Side-chain swaps in a minibinder against a thioesterase domain protein

The surface covered by the binder, on a thioesterase domain-containing protein from Pseudomonadota, consisted mostly of loops. One side was positively charged and rich in arginine, while the other offered leucine, proline, tyrosine and exposed backbone. An 86-residue minibinder lay across both with its second and third helices.

Target sequence: MTQPEQTPGADLHYRALERLYTAAPVNHLFESALAIEERGRSRITFQVTEQTYHAAGAAHGTIYFKMLDDAAFYAANTLVTDRFLLTTSFNLHFTKPVRMGEVVAEGRWVSGKRRVFVAEARLVDAEGEEIGRGTGTFMRSHIPLAGLPGYSPEG

Starting binder sequence: SFIDRVRRFIRRFRGVPYTKEALEELRKRYMKVMNEIDKVISRLDQLEAEGPEANKKKIAALEKEFEELNEVNGEIQELILKLQAQ

Predicted complex (target, then binder):
Amino acid sequence: MTQPEQTPGADLHYRALERLYTAAPVNHLFESALAIEERGRSRITFQVTEQTYHAAGAAHGTIYFKMLDDAAFYAANTLVTDRFLLTTSFNLHFTKPVRMGEVVAEGRWVSGKRRVFVAEARLVDAEGEEIGRGTGTFMRSHIPLAGLPGYSPEG
Amino acid sequence: SFIDRVRRFIRRFRGVPYTKEALEELRKRYMKVMNEIDKVISRLDQLEAEGPEANKKKIAALEKEFEELNEVNGEIQELILKLQAQ
């Protein structure tokens, strides 16, 4: 059966995580977008273009890693309202190439509530076909979420 | 208790208008609770390493405290975000 819901202000935390993601400098470069609708889950969208290609003309593996790691990371950070997490390991599989169009990463928290978290993600193309998946471990860091650009403005 | 003091603090700040001083007080308390959460996590790690079955009652009590600390810190975070939105 489902557990009672999490900490009060959960929706505010999810909106703050979305702003944190948008404000991160790397996401100005990639222009991917994060949405969080519930505890332990995330969704990230990105438009694959030729700028993402490796030498053989399909999206480079770094795109897969970024999408999958980000989705798993933010899914896990929905459980942690005070500290930024850090990815400590990530294992992924490339199951289908992609050349153009929207890709969506779907992140899911698997386990961990305090210090070490396990989370996973799958990456799907515009046709809904899975093109990659991954599992990572994430660790509670000493970096406060408060004060990071986008999460909450400095006081 | 520490949590009771935080709850009284939260009640003082409900509905207050934005001032730089109010935001600073909320942020300061948020950091104090965050440090207390770190301490509880460390105690849980230690008890589990020593023997989770032998320390079952202590672990359960601390897990409840961990959840309560996250609850009150979430309330402080909500107040901070609402003030900054004004």

In the starting model, binder helix 2 set acidic side chains against the target's Arg83, Arg114, Arg115 and Arg140. Helix 3 ran from target Arg114 past Thr81 toward Leu12 and Tyr151. All structures and binding effects here were computed, and none was tested by experiment. Each mutant was made from and compared with the working design, meaning the best sequence up to that point.

N73S left predicted binding about the same. Binder Asn73, on helix 3, had only grazed target Asp82, and serine made similarly faint contact with Thr81 and Asp82. Binder Tyr30 stopped resting against Asp82, at no evident cost. Neither polar side chain seemed to contribute much, and the swap was not kept.

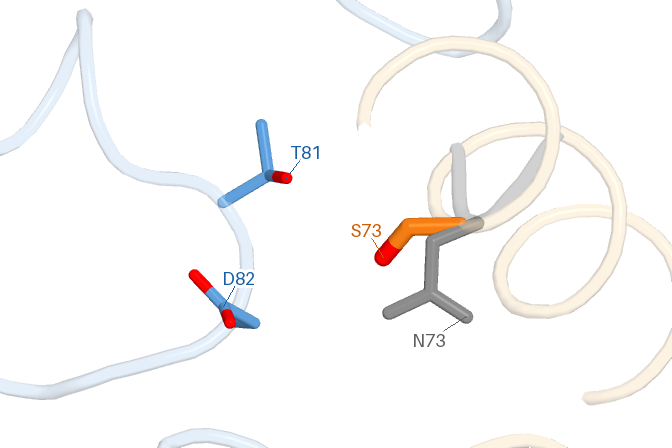
N73S beside target Thr81 and Asp82, with the old side chain in gray, the new one in orange and target residues in blue. Only one of the repeated predictions is pictured each time, with dashes for its possible hydrogen bonds; the text goes by what most predictions agree on, which may be fewer bonds.

S42D gave a poorer predicted binder and was dropped. Ser42 on binder helix 2 had brushed target Arg115, whereas aspartate found no steady partner and the binder took a different pose. An acid near arginine might look attractive, but no salt bridge resulted, perhaps because the short side chain was badly placed for one.

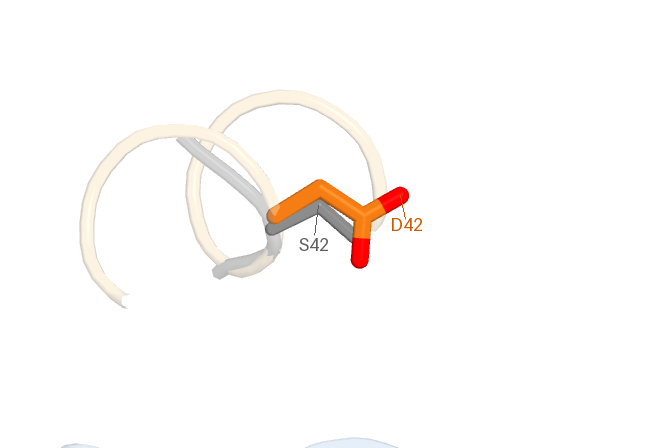
S42D, with the old binder laid onto the new pose and no target residue near enough to draw.

With E63D, the modelled interaction got stronger. Glutamate and aspartate at this helix 3 position both formed a salt bridge with target Arg114. Elsewhere, binder Tyr30 lost its packing against target Asp82, as did binder Gln77 against target Tyr151. The shorter acid may have held its charge in a better place, though the contacts did not explain the gain. E63D entered the working design.

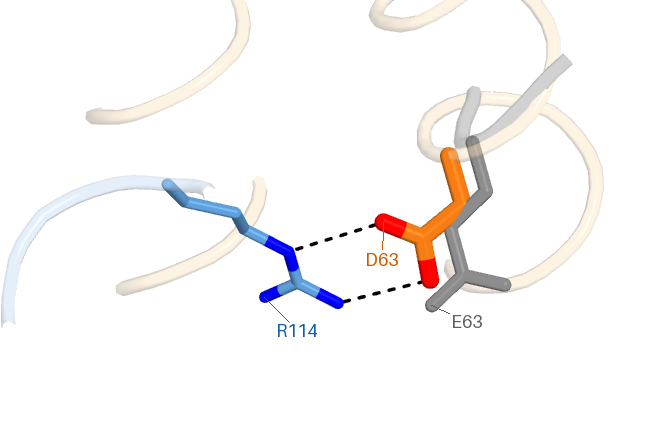
E63D next to target Arg114.

M34Y made predicted binding far weaker. Met34 on binder helix 2 had nestled against target Asp82, Arg83 and Pro144, and with tyrosine there the binder could not be placed reliably. Flexible methionine probably fitted a space that a rigid, bulky ring could not, and it stayed.

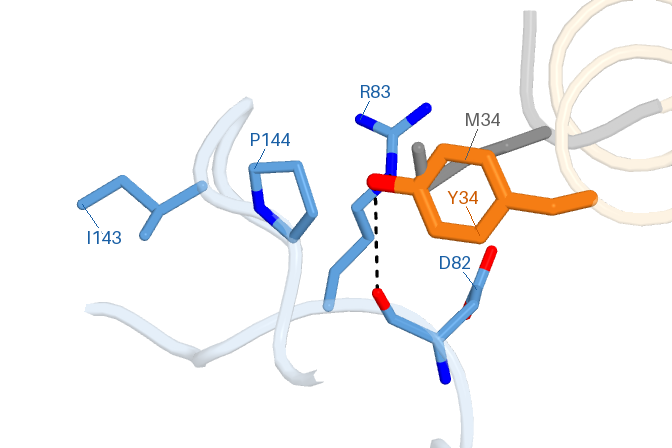
M34Y among target Asp82, Arg83, Ile143 and Pro144.

The F66K mutant was a far poorer predicted binder and was discarded. Phe66 on binder helix 3 had lain against target Lys113 and Arg114, whose long side chains offer a ring a good packing surface. The mutant had no dependable pose, plausibly because lysine removed that ring and brought positive charge into an already positive patch.

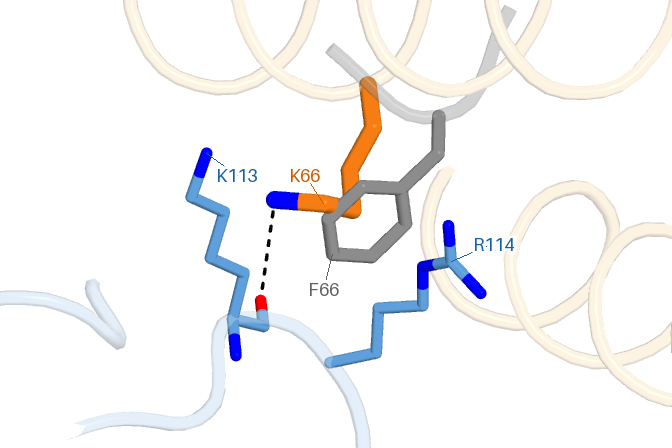
F66K beside target Lys113 and Arg114.

For L44I/Q77N, predicted binding was stronger. Ile44 on binder helix 2 leaned on target Arg114 as leucine had, and Asn77 on helix 3 preserved glutamine's hydrogen bond to target Tyr151. The contacts changed elsewhere: binder Tyr30 regained target Asp82, binder Leu81 traded target Pro153 for Ala16, and binder Gln84 picked up Pro153. This suggested a small reseating of the helices. Neither swap could be credited alone, and both were carried forward.

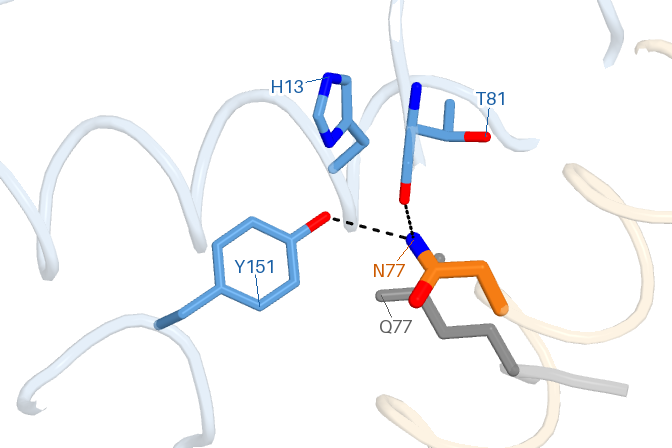
The Q77N swap with target His13, Thr81 and Tyr151.

I37W made the modelled interaction much weaker. Ile37 on binder helix 2 had been just within reach of target Asp82 and Arg140. Tryptophan pressed against target Arg114 and Arg140, while binder Ile41 lost its own contact with Arg140. The large ring may have gained its contacts by disturbing a better arrangement around these arginines, and it was not kept.

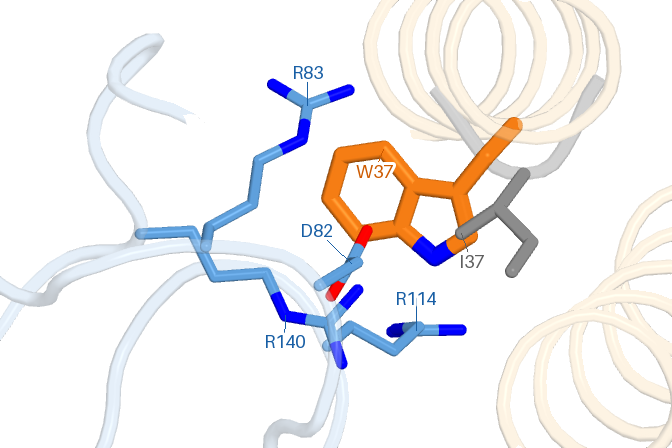
I37W with target Asp82, Arg83, Arg114 and Arg140.

L81Y produced a far poorer predicted binder. Leu81 on binder helix 3 had sat in a hydrophobic patch formed by target Leu12, Ala16 and Tyr151. Tyrosine lay against target Arg19 and Pro153 instead, and binder Asn77 lost its hydrogen bond to Tyr151. The patch apparently could not accommodate the longer, more polar side chain. Leucine was retained.

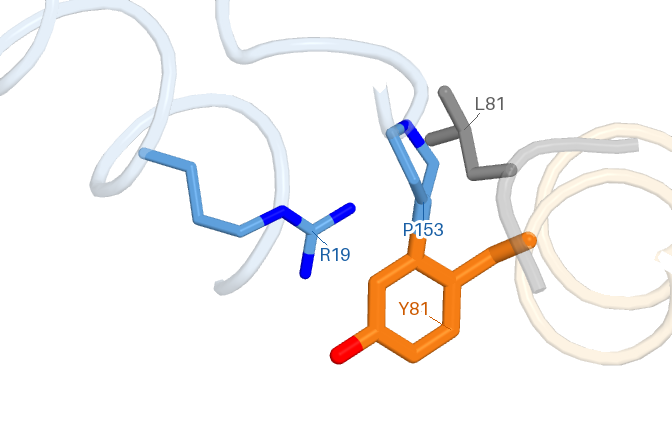
L81Y near target Arg19 and Pro153, with the old binder laid onto the new pose.

After F66Q, predicted binding was much weaker. Glutamine still touched target Arg114 and hydrogen-bonded to the backbone of Lys113, but no longer packed against that lysine. Binder Glu67 also lost its salt bridge to Lys113, and binder Glu78 its hydrogen bond to the backbone of target Gly9. Since glutamine is neutral, charge repulsion could not be the whole story at this position, and the missing ring seemed important. The swap was rejected.

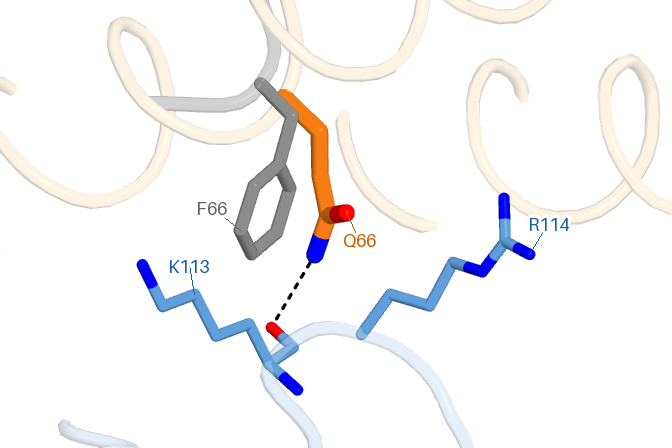
F66Q alongside target Lys113 and Arg114.

F66E/Q84L weakened the modelled interaction greatly, and neither swap was kept. With no trustworthy pose, the new contacts could not be read. The swaps removed the binder's ring from target Lys113 and Arg114, along with a helix 3 glutamine that had hydrogen-bonded to target Ser152 and rested on Pro153. Losing Phe66 was a likely cause given the earlier mutants, but the two effects were not separated.

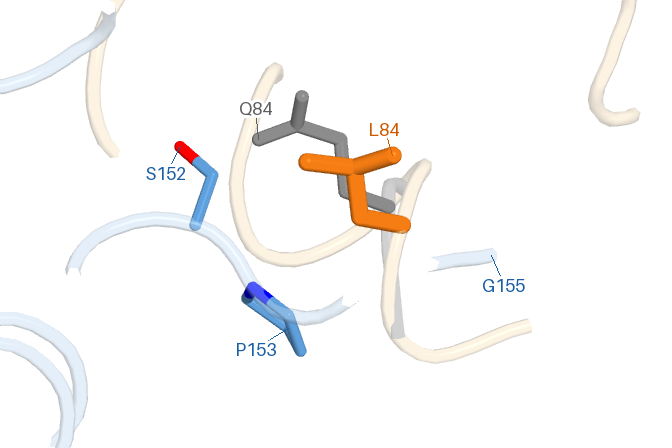
The Q84L swap with target Ser152, Pro153 and Gly155.

N73V gave a better predicted binder. Where binder Asn73 had only skimmed target Thr81 and Asp82, valine packed against Asp82. Its branched, nonpolar side chain probably filled a small gap against this loop, which asparagine and the earlier serine had not done. Val73 joined Ile44, Asp63 and Asn77 in the working design.

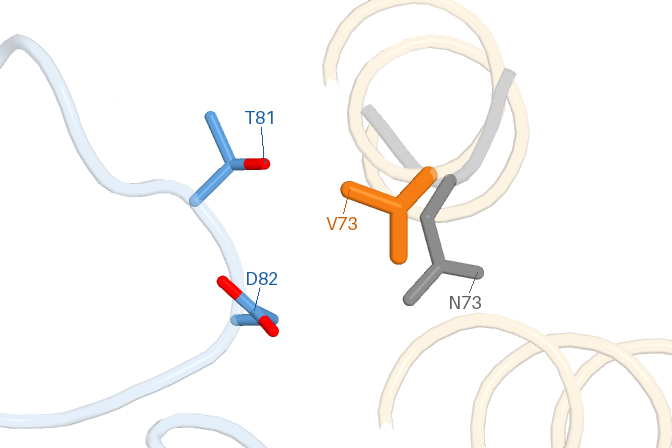
N73V beside target Thr81 and Asp82.

With D45E/F66H, predicted binding was essentially unchanged. Glu45 on binder helix 2 kept aspartate's salt bridge to target Arg115 and added packing against it, and binder Ile37 gained contact with target Arg140. Binder His66 stayed on target Arg114 but let go of Lys113, which also lost its salt bridges to binder Asp63 and Glu67. Gains and losses may have cancelled, and the pair was not adopted.

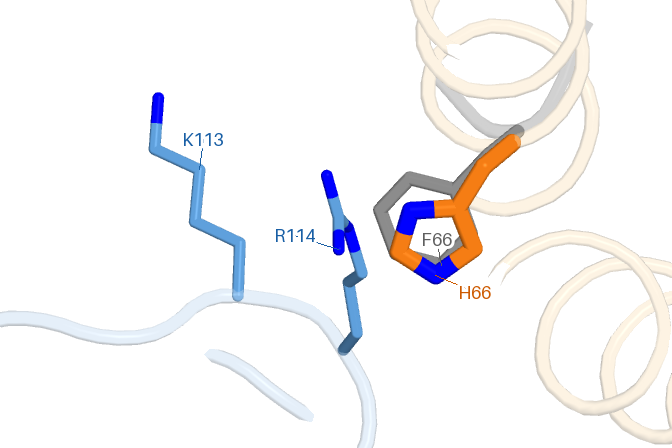
F66H from the D45E/F66H mutant, with target Lys113 and Arg114.

F66H alone made a far poorer predicted binder and was set aside. Histidine again held target Arg114 without Lys113, and binder Asp63 lost its salt bridge to that lysine. A smaller, more polar ring seemed an inadequate substitute for phenylalanine. The comparison implied that D45E had compensated in the double mutant, perhaps through its added packing on target Arg115, although D45E was never tried alongside Phe66.

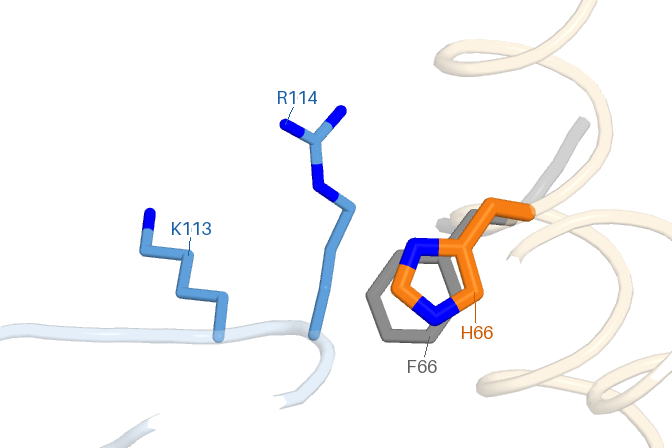
F66H as a single swap, with target Lys113 and Arg114.

G74A made no appreciable difference to the modelled interaction. Gly74 on binder helix 3 had scarcely met target Thr81, and alanine settled its methyl group against it. Although alanine also generally suits a helix better than glycine, no benefit showed, and the working design kept glycine.

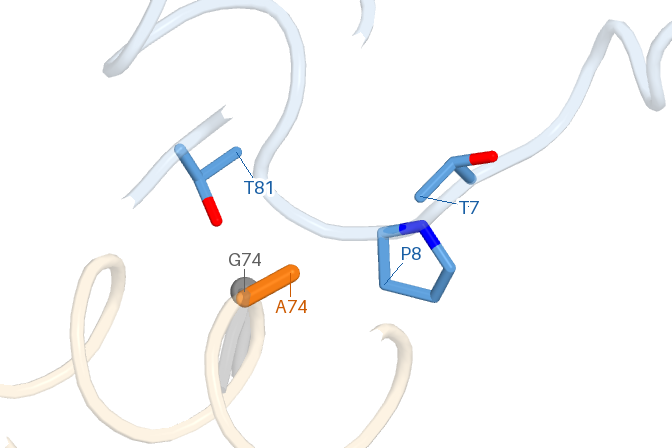
G74A near target Thr7, Pro8 and Thr81.

The E78S mutant was a comparable predicted binder and was not taken forward. Glu78 on binder helix 3 had hydrogen-bonded to the backbone of target Gly9 and lain against Gly9 and Leu12. Serine preserved the Gly9 contacts but did not reach Leu12. Binder Lys82 also lost Leu12, and binder Ser42 lost a hydrogen bond to target Arg115, which suggested that these contacts carried little weight.

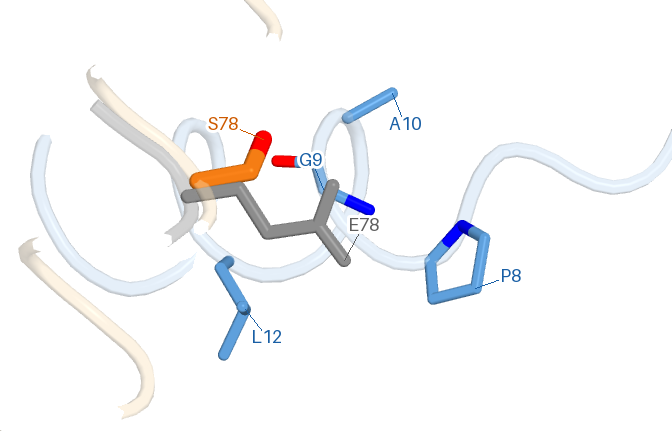
E78S with target Pro8, Gly9, Ala10 and Leu12.

With E78T, predicted binding stayed about level. Threonine touched target Gly9 but lacked glutamate's backbone hydrogen bond and its contact with Leu12, and binder Ser42 again lost its bond to target Arg115. Even the bond to Gly9 thus appeared dispensable, possibly because this loop near the start of the target chain is flexible. Glu78 remained.

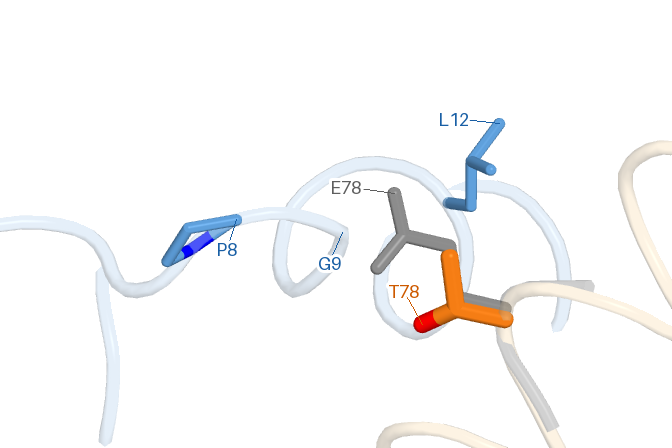
E78T with target Pro8, Gly9 and Leu12.

V73A made the modelled interaction weaker. Binder Val73 had rested against target Asp82, whereas alanine made only glancing contact with Thr81. Together with the serine and asparagine results, this suggested that the position needed enough nonpolar bulk to reach the loop. Valine stayed.

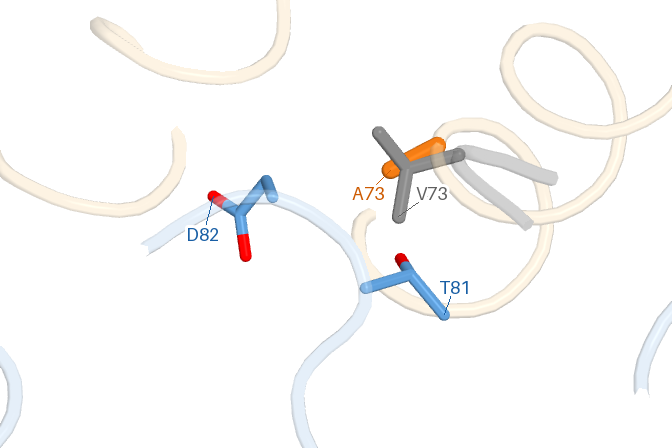
V73A beside target Thr81 and Asp82.

The best design overall carried L44I/E63D/N73V/Q77N. It was a far better predicted binder than the starting sequence, and its interface was modelled with confidence.

Final binder sequence: SFIDRVRRFIRRFRGVPYTKEALEELRKRYMKVMNEIDKVISRIDQLEAEGPEANKKKIAALDKEFEELNEVVGEINELILKLQAQ

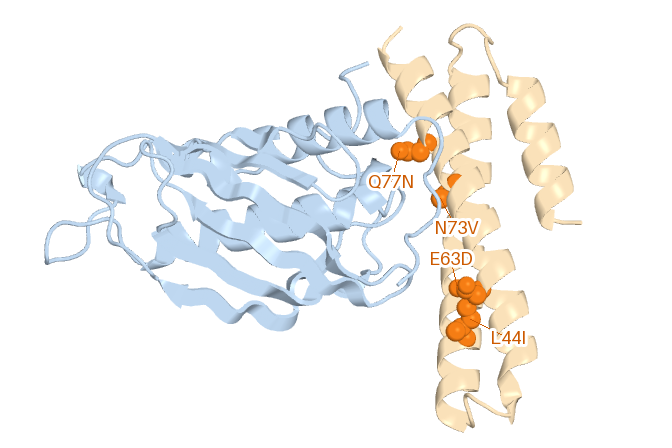
The whole final complex, with the target in pale blue, the binder in pale orange and the side chains changed by L44I/E63D/N73V/Q77N as orange spheres.

On the target's basic side, the predictions favored salt bridges combined with nonpolar packing. Binder Asp38 paired with target Arg83 and Arg140, binder Asp45 with Arg115, binder Glu48 with Arg114, and binder Glu67 with Lys113. At binder position 63, which bridged to Lys113 and Arg114, aspartate was preferred over glutamate. Among these charges, binder Ile41, Ile44 and Phe66 lay against the basic residues. Phenylalanine at 66 was especially hard to replace, with histidine tolerated only in the company of Glu45.

Across the rest of the site, the predictions favored closely fitting side chains of moderate size: a flexible methionine at binder position 34 and a valine at 73 against target Asp82, and a leucine at 81 against target Leu12, Ala16 and Tyr151. Binder Tyr30, Asn77 and Gln84 supplied hydrogen bonds, though the benefit of Asn77 was seen only together with Ile44. Binder positions 74 and 78 accepted the small side chains tried without improving. The changes to avoid, by these predictions, were large aromatic rings at binder positions 34, 37 and 81, polar or charged replacements for Phe66 on their own, aspartate at 42, and trimming Val73 to alanine.